Scientist: The target is a DUF1330 domain-containing protein from Pseudomonadota, possibly just one domain of it: MPAYMIVEVETTDEALMAEYRKHTPGLVAKFGGKFIVRGGKTRTLEGGWTPPRVVVLEFPSYEAAEKFYESPEYKPVLEMRLKAGKSKAILVDGHSG

The starting binder is a nanobody: QVQLVETGGGLVQAGGSLRLSCAASGNISNILYDGWYRQAPGKQRELVAAIFSSGFIAYADSVQGRFTISRDNAKNAVYLQMNSLTPEDTAVYFCNAAERGSSSSGLGTSYWGQGTQVTVSS

A model of the two together, with the target as the first chain:
């Protein structure tokens, strides 16, 4: 049912990343999504995994998340994030049970 | 009522240049960005270049260094200068303009042209 986009971000251009962040709330909402984690405090528990910033978006379906990520509207905005830092992102189905 | 119209497409030999223009037939208040996309037969439409009102410019990796996007605010026109063209640049090119949304949305209406064919022969 719901699906999640999980993004880890290391920022190298703070001003450009700030510009990117201005545009994403409206785009995410347009595709039915919402932020459930947006740069909240992290604590490494094991494995040496130390992402500086984590974002988790919830979408009503895997398809909705795909449509957001692949949309012509998002692509130019995504280029800001890709230029402003290093990131890793995955899309994962939620668990209904 | 806003219509975007592309001009400047056509047939060109590899290594040549073309300049695409995009003009709006009406007013688009509060533009967030203008962009160029292209679609080759059997492929998905892809971003070529975008220019934001902030001054940020993005290019696809495949056109970096060969294409230049620019905007003339006085003429309300957007241009794509395409140099060192190769047959792989053959596609229908679409211009796009995106309005800012309300303060709560970030993105408003998106407008698209009908497309102009660019064909690069070897």
């Amino acid at each position: 049912m719901p699906a999640y986009m999980i993004v880890e971000v290391e920022t190298t251009d703070e001003a450009l990343m700030a510009e990117y962040r201005k545009h994403t709330p409206g785009l995410v909402a347009k595709f039915g999504g919402k932020f459930i984690v947006r740069g909240g405090k992290t604590r490494t528990l094991e494995g040496g995994w130390t992402p500086p910033r984590v974002v988790v978006l919830e979408f009503p379906s895997y398809e909705a998340a795909e449509k957001f990520y692949e949309s012509p509207e998002y692509k130019p905005v995504l280029e800001m994030r890709l230029k402003a830092g290093k990131s890793k992102a995955i899309l994962v189905d939620g668990h209904s049970g | 009522q806003v219509q975007l119209v592309e001009t400047g497409g056509g047939l060109v030999q590899a290594g040549g240049s073309l300049r695409l223009s995009c003009a709006a037939s009406g007013n688009i208040s509060n533009i967030l960005y203008d962009g160029w996309y292209r679609q080759a037969p059997g492929k998905q439409r892809e971003l070529v270049a975008a220019i934001f009102s902030s001054g940020f410019i993005a290019y696809a990796d495949s056109v970096q260094g060969r294409f230049t996007i620019s905007r003339d605010n006085a003429k309300n026109a957007v241009y794509l200068q395409m140099n060192s063209l190769t047959p792989e640049d053959t596609a229908v090119y679409f211009c796009n303009a995106a309005e800012r949304g309300s303060s709560s949305s970030g993105l408003g209406t998106s407008y698209w042209g009908q497309g102009t064919q660019v064909t690069v022969s070897s």

How does it sit?

Colleague: Against a helical surface. Numbering sequentially along each chain, without an antibody scheme, the binder's Tyr33, Leu47, Ala50 and Phe52 gather around target Pro76, while framework Tyr37 and Trp112 meet target Pro72. Phe56 of CDR2 lies by target Met80, and CDR3 reaches target Gly26 and Leu27. All structures and binding effects here are computed, so they are plausible guesses rather than measurements.

Scientist: In CDR1, Leu32 rests against target His23. Any binding penalty from L32V?

Colleague: None; it's a predicted bonus, and the replacement is kept. Val32 only grazes that histidine, so the contacts don't explain the gain.

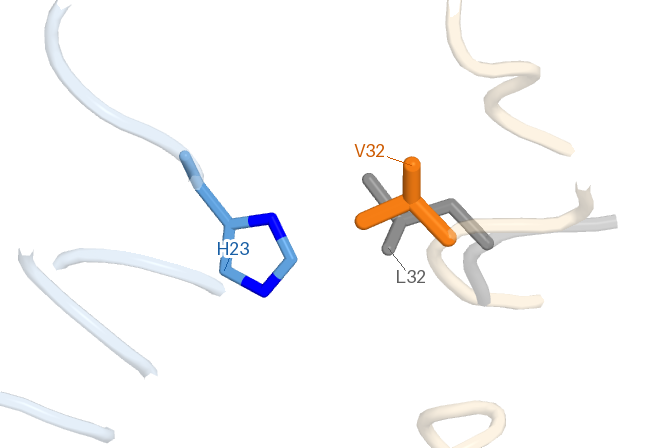
L32V beside target His23, with the old side chain gray, the new one orange and target residues blue. In every panel, a dashed line is a polar contact in that particular model; some don't hold up in repeat predictions, and the text doesn't count them.

Scientist: Ala98 in CDR3 has no stable contact with the target. What does A98L do to binding?

Colleague: It strengthens modelled binding, making L32V+A98L the best design so far. Leu98 brushes target Glu73, and its larger side chain may fill spare room at the interface.

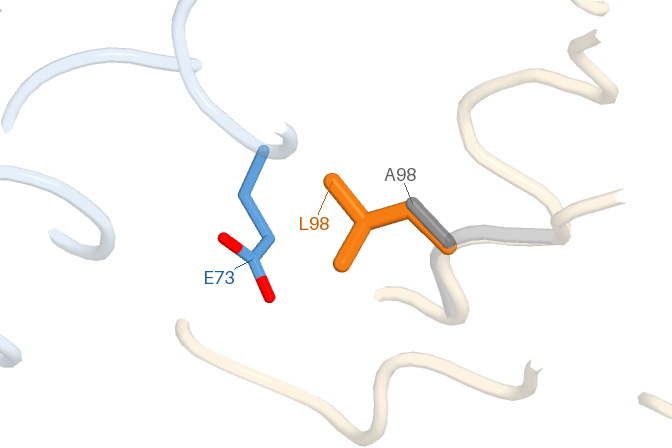
A98L beside target Glu73.

Scientist: Arg100 in CDR3 hydrogen-bonds to target His23. Briefly, what is the expected effect of R100K?

Colleague: Essentially none is expected, so arginine stays. Lysine keeps the positive charge but finds no lasting partner, suggesting that the hydrogen bond adds little.

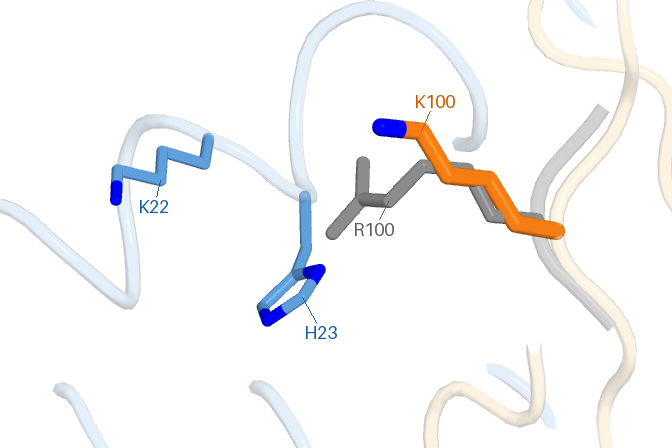
R100K with target Lys22 and His23.

Scientist: Ala58 in CDR2 sits against target Glu79. Any penalty from A58V?

Colleague: Yes, a predicted penalty. Val58 still meets that glutamate, but binder Phe56 loses touch with it, while binder Phe52 gains target His23. The branched side chain may crowd its neighbours.

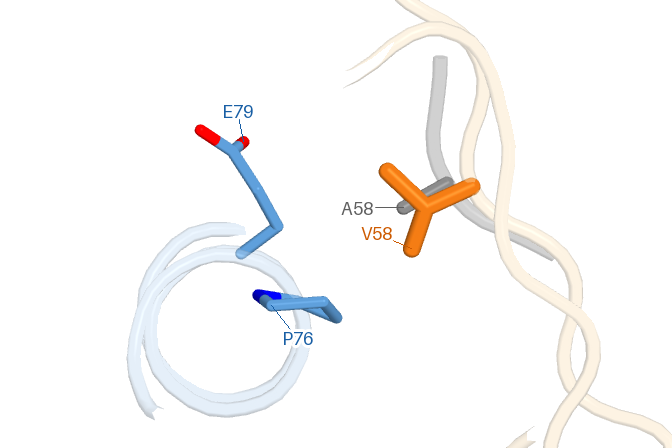
A58V with target Pro76 and Glu79.

Scientist: The binder's Phe56 lies against target Leu16, Glu79, Met80 and Lys83. What does F56I do?

Colleague: It greatly weakens predicted binding. Ile56 touches target Leu16 and Glu19 but gives up the other partners, and binder Phe52 picks up target His23. Isoleucine is hydrophobic too, but probably cannot span this patch as a flat ring does.

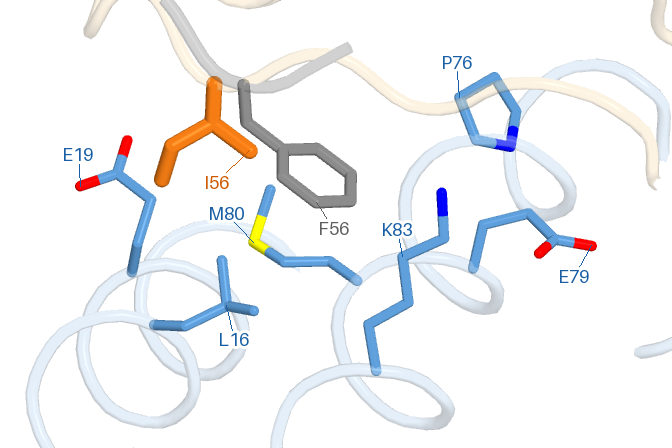
F56I with target Leu16, Glu19, Glu79, Met80 and Lys83.

Scientist: What should I expect from F56G, which removes the side chain from that same patch?

Colleague: Expect sharply diminished binding. This mutant has no reliably predicted placement, so there are no contacts to interpret. Losing the ring's nonpolar surface and loosening the backbone could both contribute.

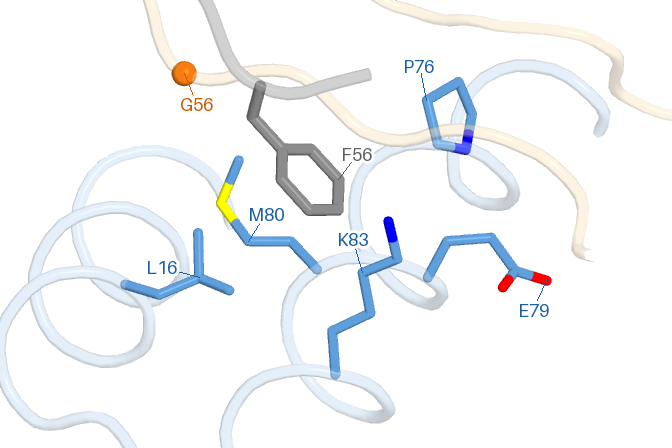
F56G with target Leu16, Glu79, Met80 and Lys83.

Scientist: Any penalty from F56L, putting leucine against that patch?

Colleague: Yes, a large one in the prediction, and again the binder's placement is uncertain. Hydrophobic character alone apparently cannot substitute for phenylalanine's shape.

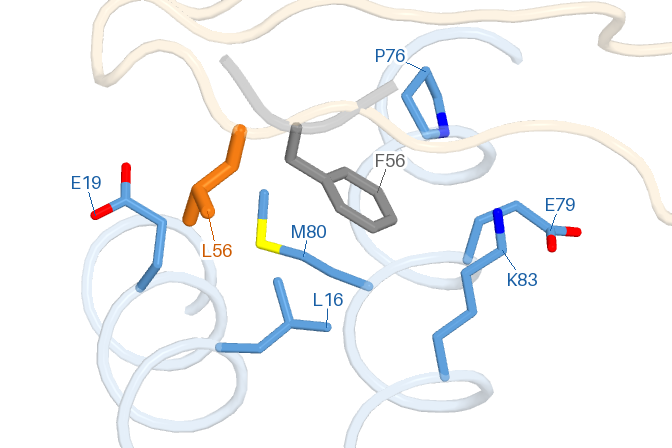
F56L with target Leu16, Glu19, Glu79, Met80 and Lys83.

Scientist: R100E reverses the charge of the binder arginine that bonds to target His23. What does that do?

Colleague: Nothing notable; computed binding holds steady, and the replacement isn't kept. Glu100 makes no persistent target contact. With lysine and glutamate both tolerated, charge here seems unimportant.

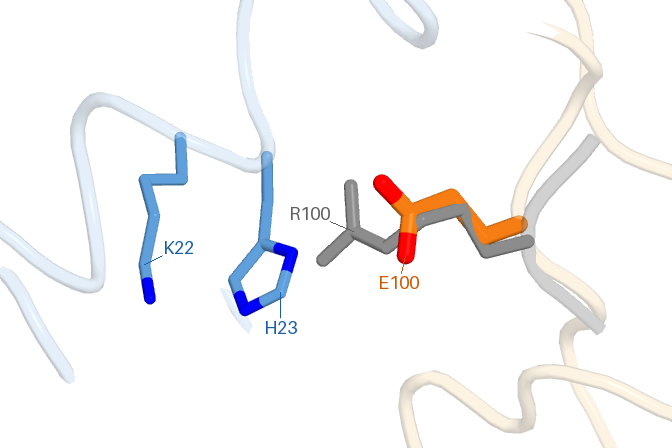
R100E with target Lys22 and His23.

Scientist: Tyr33 in CDR1 hydrogen-bonds to the backbone of target Glu73 and leans on target Pro76. In short, what is expected of Y33T?

Colleague: It is expected to diminish binding severely. Thr33 has no consistent hold on the target, and binder Val32 loses target His23, though binder Phe52 gains it. Threonine has a hydroxyl, but is presumably too short to deliver it to the target backbone or to cover the proline.

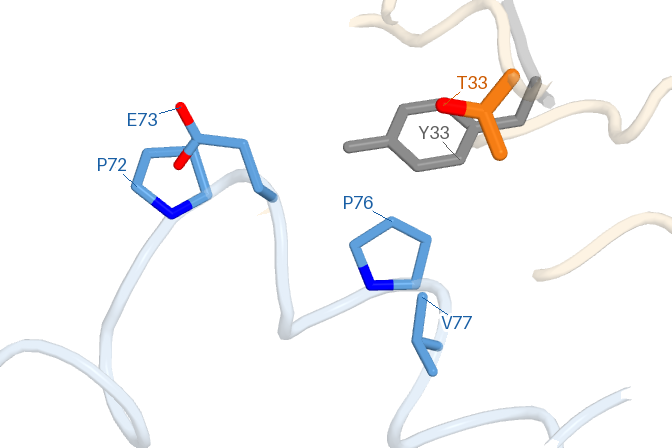
Y33T with target Pro72, Glu73, Pro76 and Val77.

Scientist: Any penalty from Y33I, replacing the same tyrosine at target Glu73 and Pro76?

Colleague: Yes, a heavy predicted penalty. Ile33 touches the proline, but the hydrogen bond is gone and the binder shifts position. Tyrosine's ring and hydroxyl probably work together to seat it.

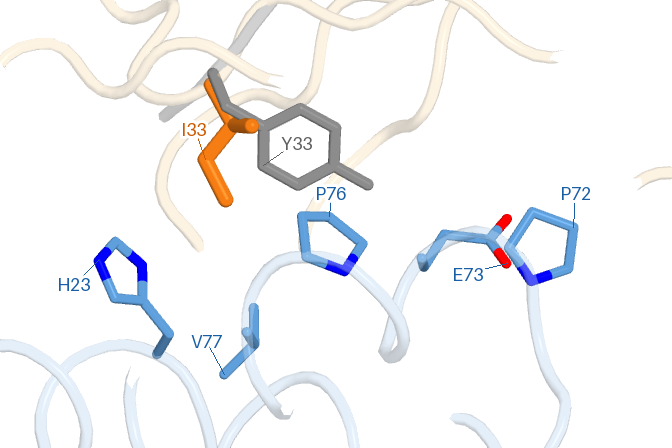
Y33I with target His23, Pro72, Glu73, Pro76 and Val77.

Scientist: Ser54 in CDR2 forms a hydrogen bond with target Glu19. What does S54T do to binding?

Colleague: It weakens modelled binding. Thr54 rests against the glutamate without the hydrogen bond. The added methyl group may turn the hydroxyl away from the carboxylate.

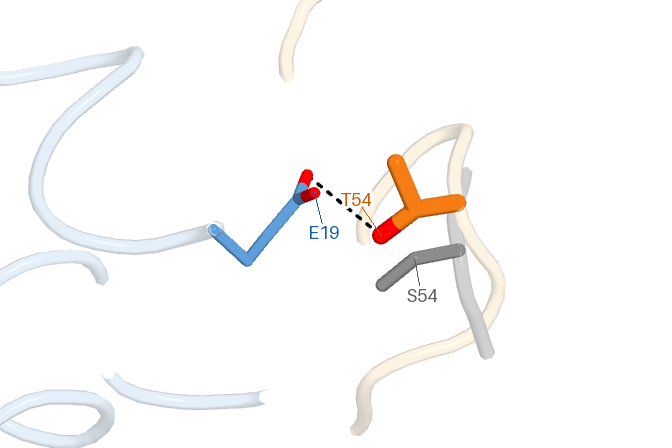
S54T beside target Glu19.

Scientist: Ser110 in CDR3 touches target Glu73. For my report, what is the expected effect of S110R?

Colleague: Much weaker binding is expected. Arg110 forms a salt bridge with that glutamate and presses against it and target Pro72, while binder Trp112 loses the proline. The long side chain may displace the tryptophan, at a cost that an attractive charge pair doesn't repay.

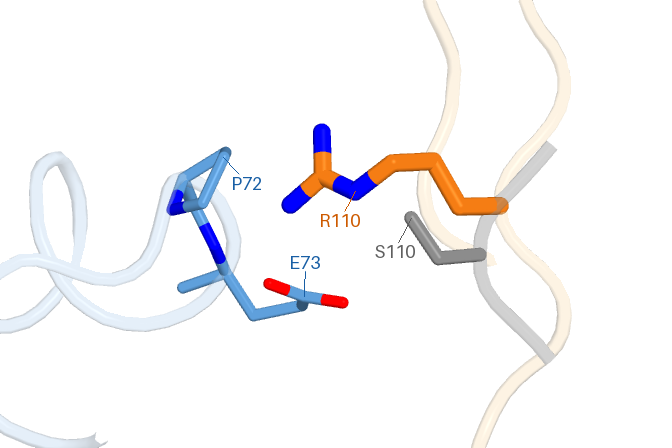
S110R with target Pro72 and Glu73.

Scientist: In the best design so far, Ser105 of CDR3 only skims target Gly26. Any penalty from S105D?

Colleague: None predicted, and no bonus either, so serine stays. Asp105 touches the glycine just as lightly, and its charge may simply remain in water.

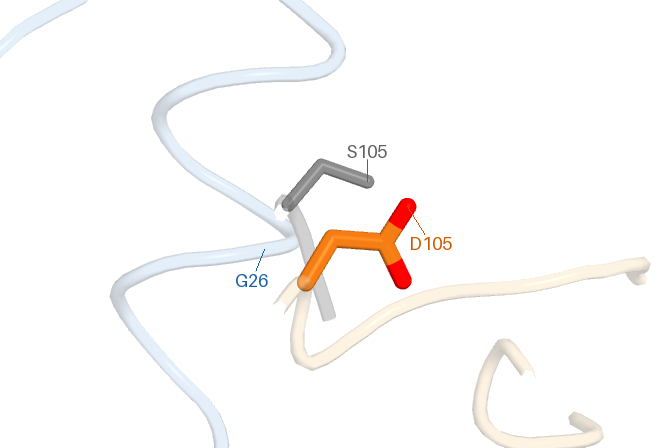
S105D beside target Gly26.

Scientist: Back at binder Ser110, against target Glu73, what does S110H do?

Colleague: It weakens predicted binding, though less than arginine does. His110 keeps the same partner, so the contacts offer no clear cause. Together, the two mutants suggest limited room here.

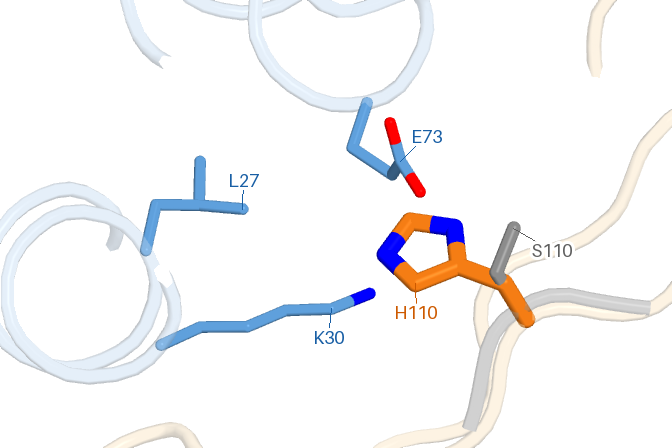
S110H with target Leu27, Lys30 and Glu73.

Scientist: F56V replaces the binder ring that covers target Leu16, Glu79, Met80 and Lys83. What is the expected effect?

Colleague: Binding is expected to diminish. Val56 meets target Glu19 and Met80, binder Phe52 gains target His23, and binder Gln64 hydrogen-bonds to target Lys83. That bond might partly offset the missing ring, which could be why valine costs less than isoleucine.

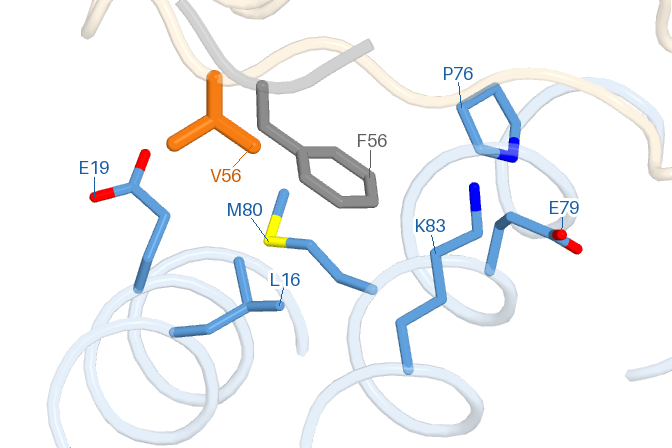
F56V with target Leu16, Glu19, Glu79, Met80 and Lys83.

Scientist: Any penalty from F56H, offering that patch a different ring?

Colleague: Yes, a computed penalty, though milder than with isoleucine, leucine or glycine. His56 retains target Leu16 and Met80 but loses target Glu79 and Lys83, and binder Ala58 also parts from that glutamate. A smaller, more polar ring seems only a partial substitute.

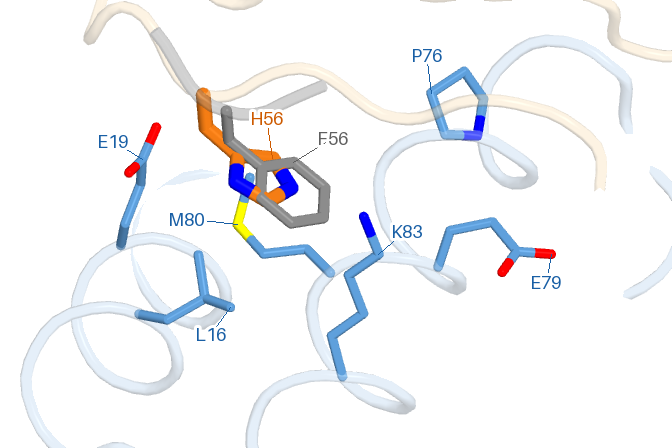
F56H with target Leu16, Glu19, Glu79, Met80 and Lys83.

Scientist: The best design so far is still L32V+A98L, whose Gly108 in CDR3 has no regular target contact. What does G108V do?

Colleague: It strengthens predicted binding and is kept. Val108 settles against target Gly26, Leu27 and Lys30. Binder Tyr33 gains target Val77, binder Phe52 gains target His23, and binder Leu98 gains target Leu27. Meanwhile, binder Phe56 lets go of target Glu79, and binder Leu107 of target Lys30. Valine probably completes a small hydrophobic cluster around the target's Leu27, and may also stiffen the loop.

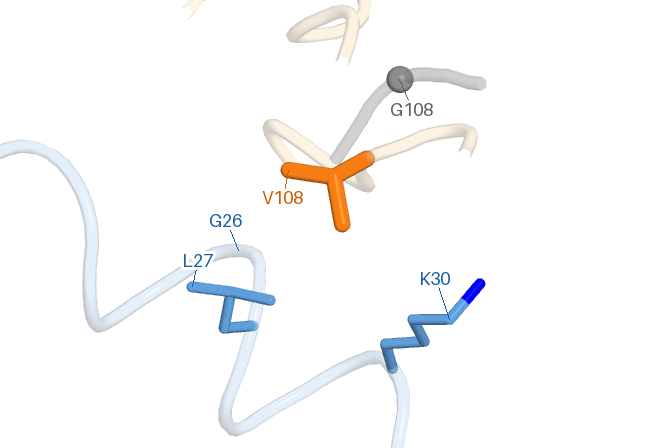
G108V with target Gly26, Leu27 and Lys30.

Scientist: Which design comes out best overall?

Colleague: L32V+A98L+G108V, which has a confidently modelled interface and is predicted to bind far better than the starting design.

Its sequence is: QVQLVETGGGLVQAGGSLRLSCAASGNISNIVYDGWYRQAPGKQRELVAAIFSSGFIAYADSVQGRFTISRDNAKNAVYLQMNSLTPEDTAVYFCNALERGSSSSGLVTSYWGQGTQVTVSS

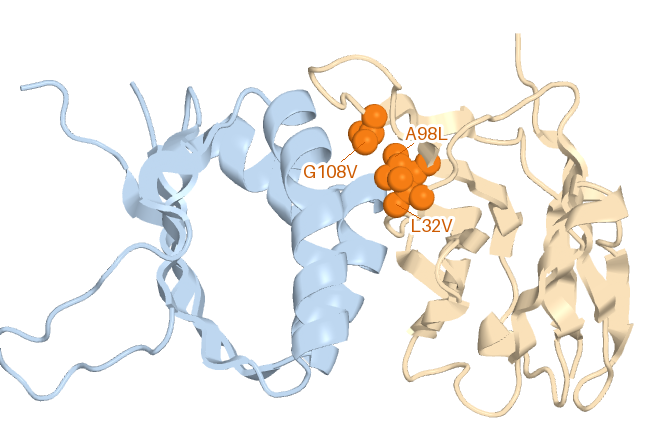
The whole final complex, with the target pale blue, the binder pale orange and the side chains from L32V+A98L+G108V as orange spheres.

Scientist: What does this target want from a binder?

Colleague: The predictions favor aromatic residues at the core. Binder Tyr33 supplies both a ring against target Pro76 and a hydrogen bond to the backbone of target Glu73. Binder Phe56 spans target Leu16, Met80 and Lys83, and outperforms every alternative tried. The binder's Tyr37, Leu47, Ala50, Phe52 and Trp112 also cover the target's Pro72 and Pro76, though no mutant tests them directly.

Around that core, the predictions favor valine at binder position 32 and nonpolar side chains facing target Leu27, namely leucine at binder position 98 and valine at 108. They favor keeping the binder small elsewhere: Ser54 and Ser110, which in the final design hydrogen-bond to target Glu19 and Glu73 respectively, and Ala58 against target Glu79. Binder positions 100 and 105 appear tolerant of the charged replacements tried. To preserve predicted binding, avoid trading away the binder's Tyr33 or Phe56, and avoid extra bulk at its positions 54, 58 and 110, even where that bulk brings a salt bridge.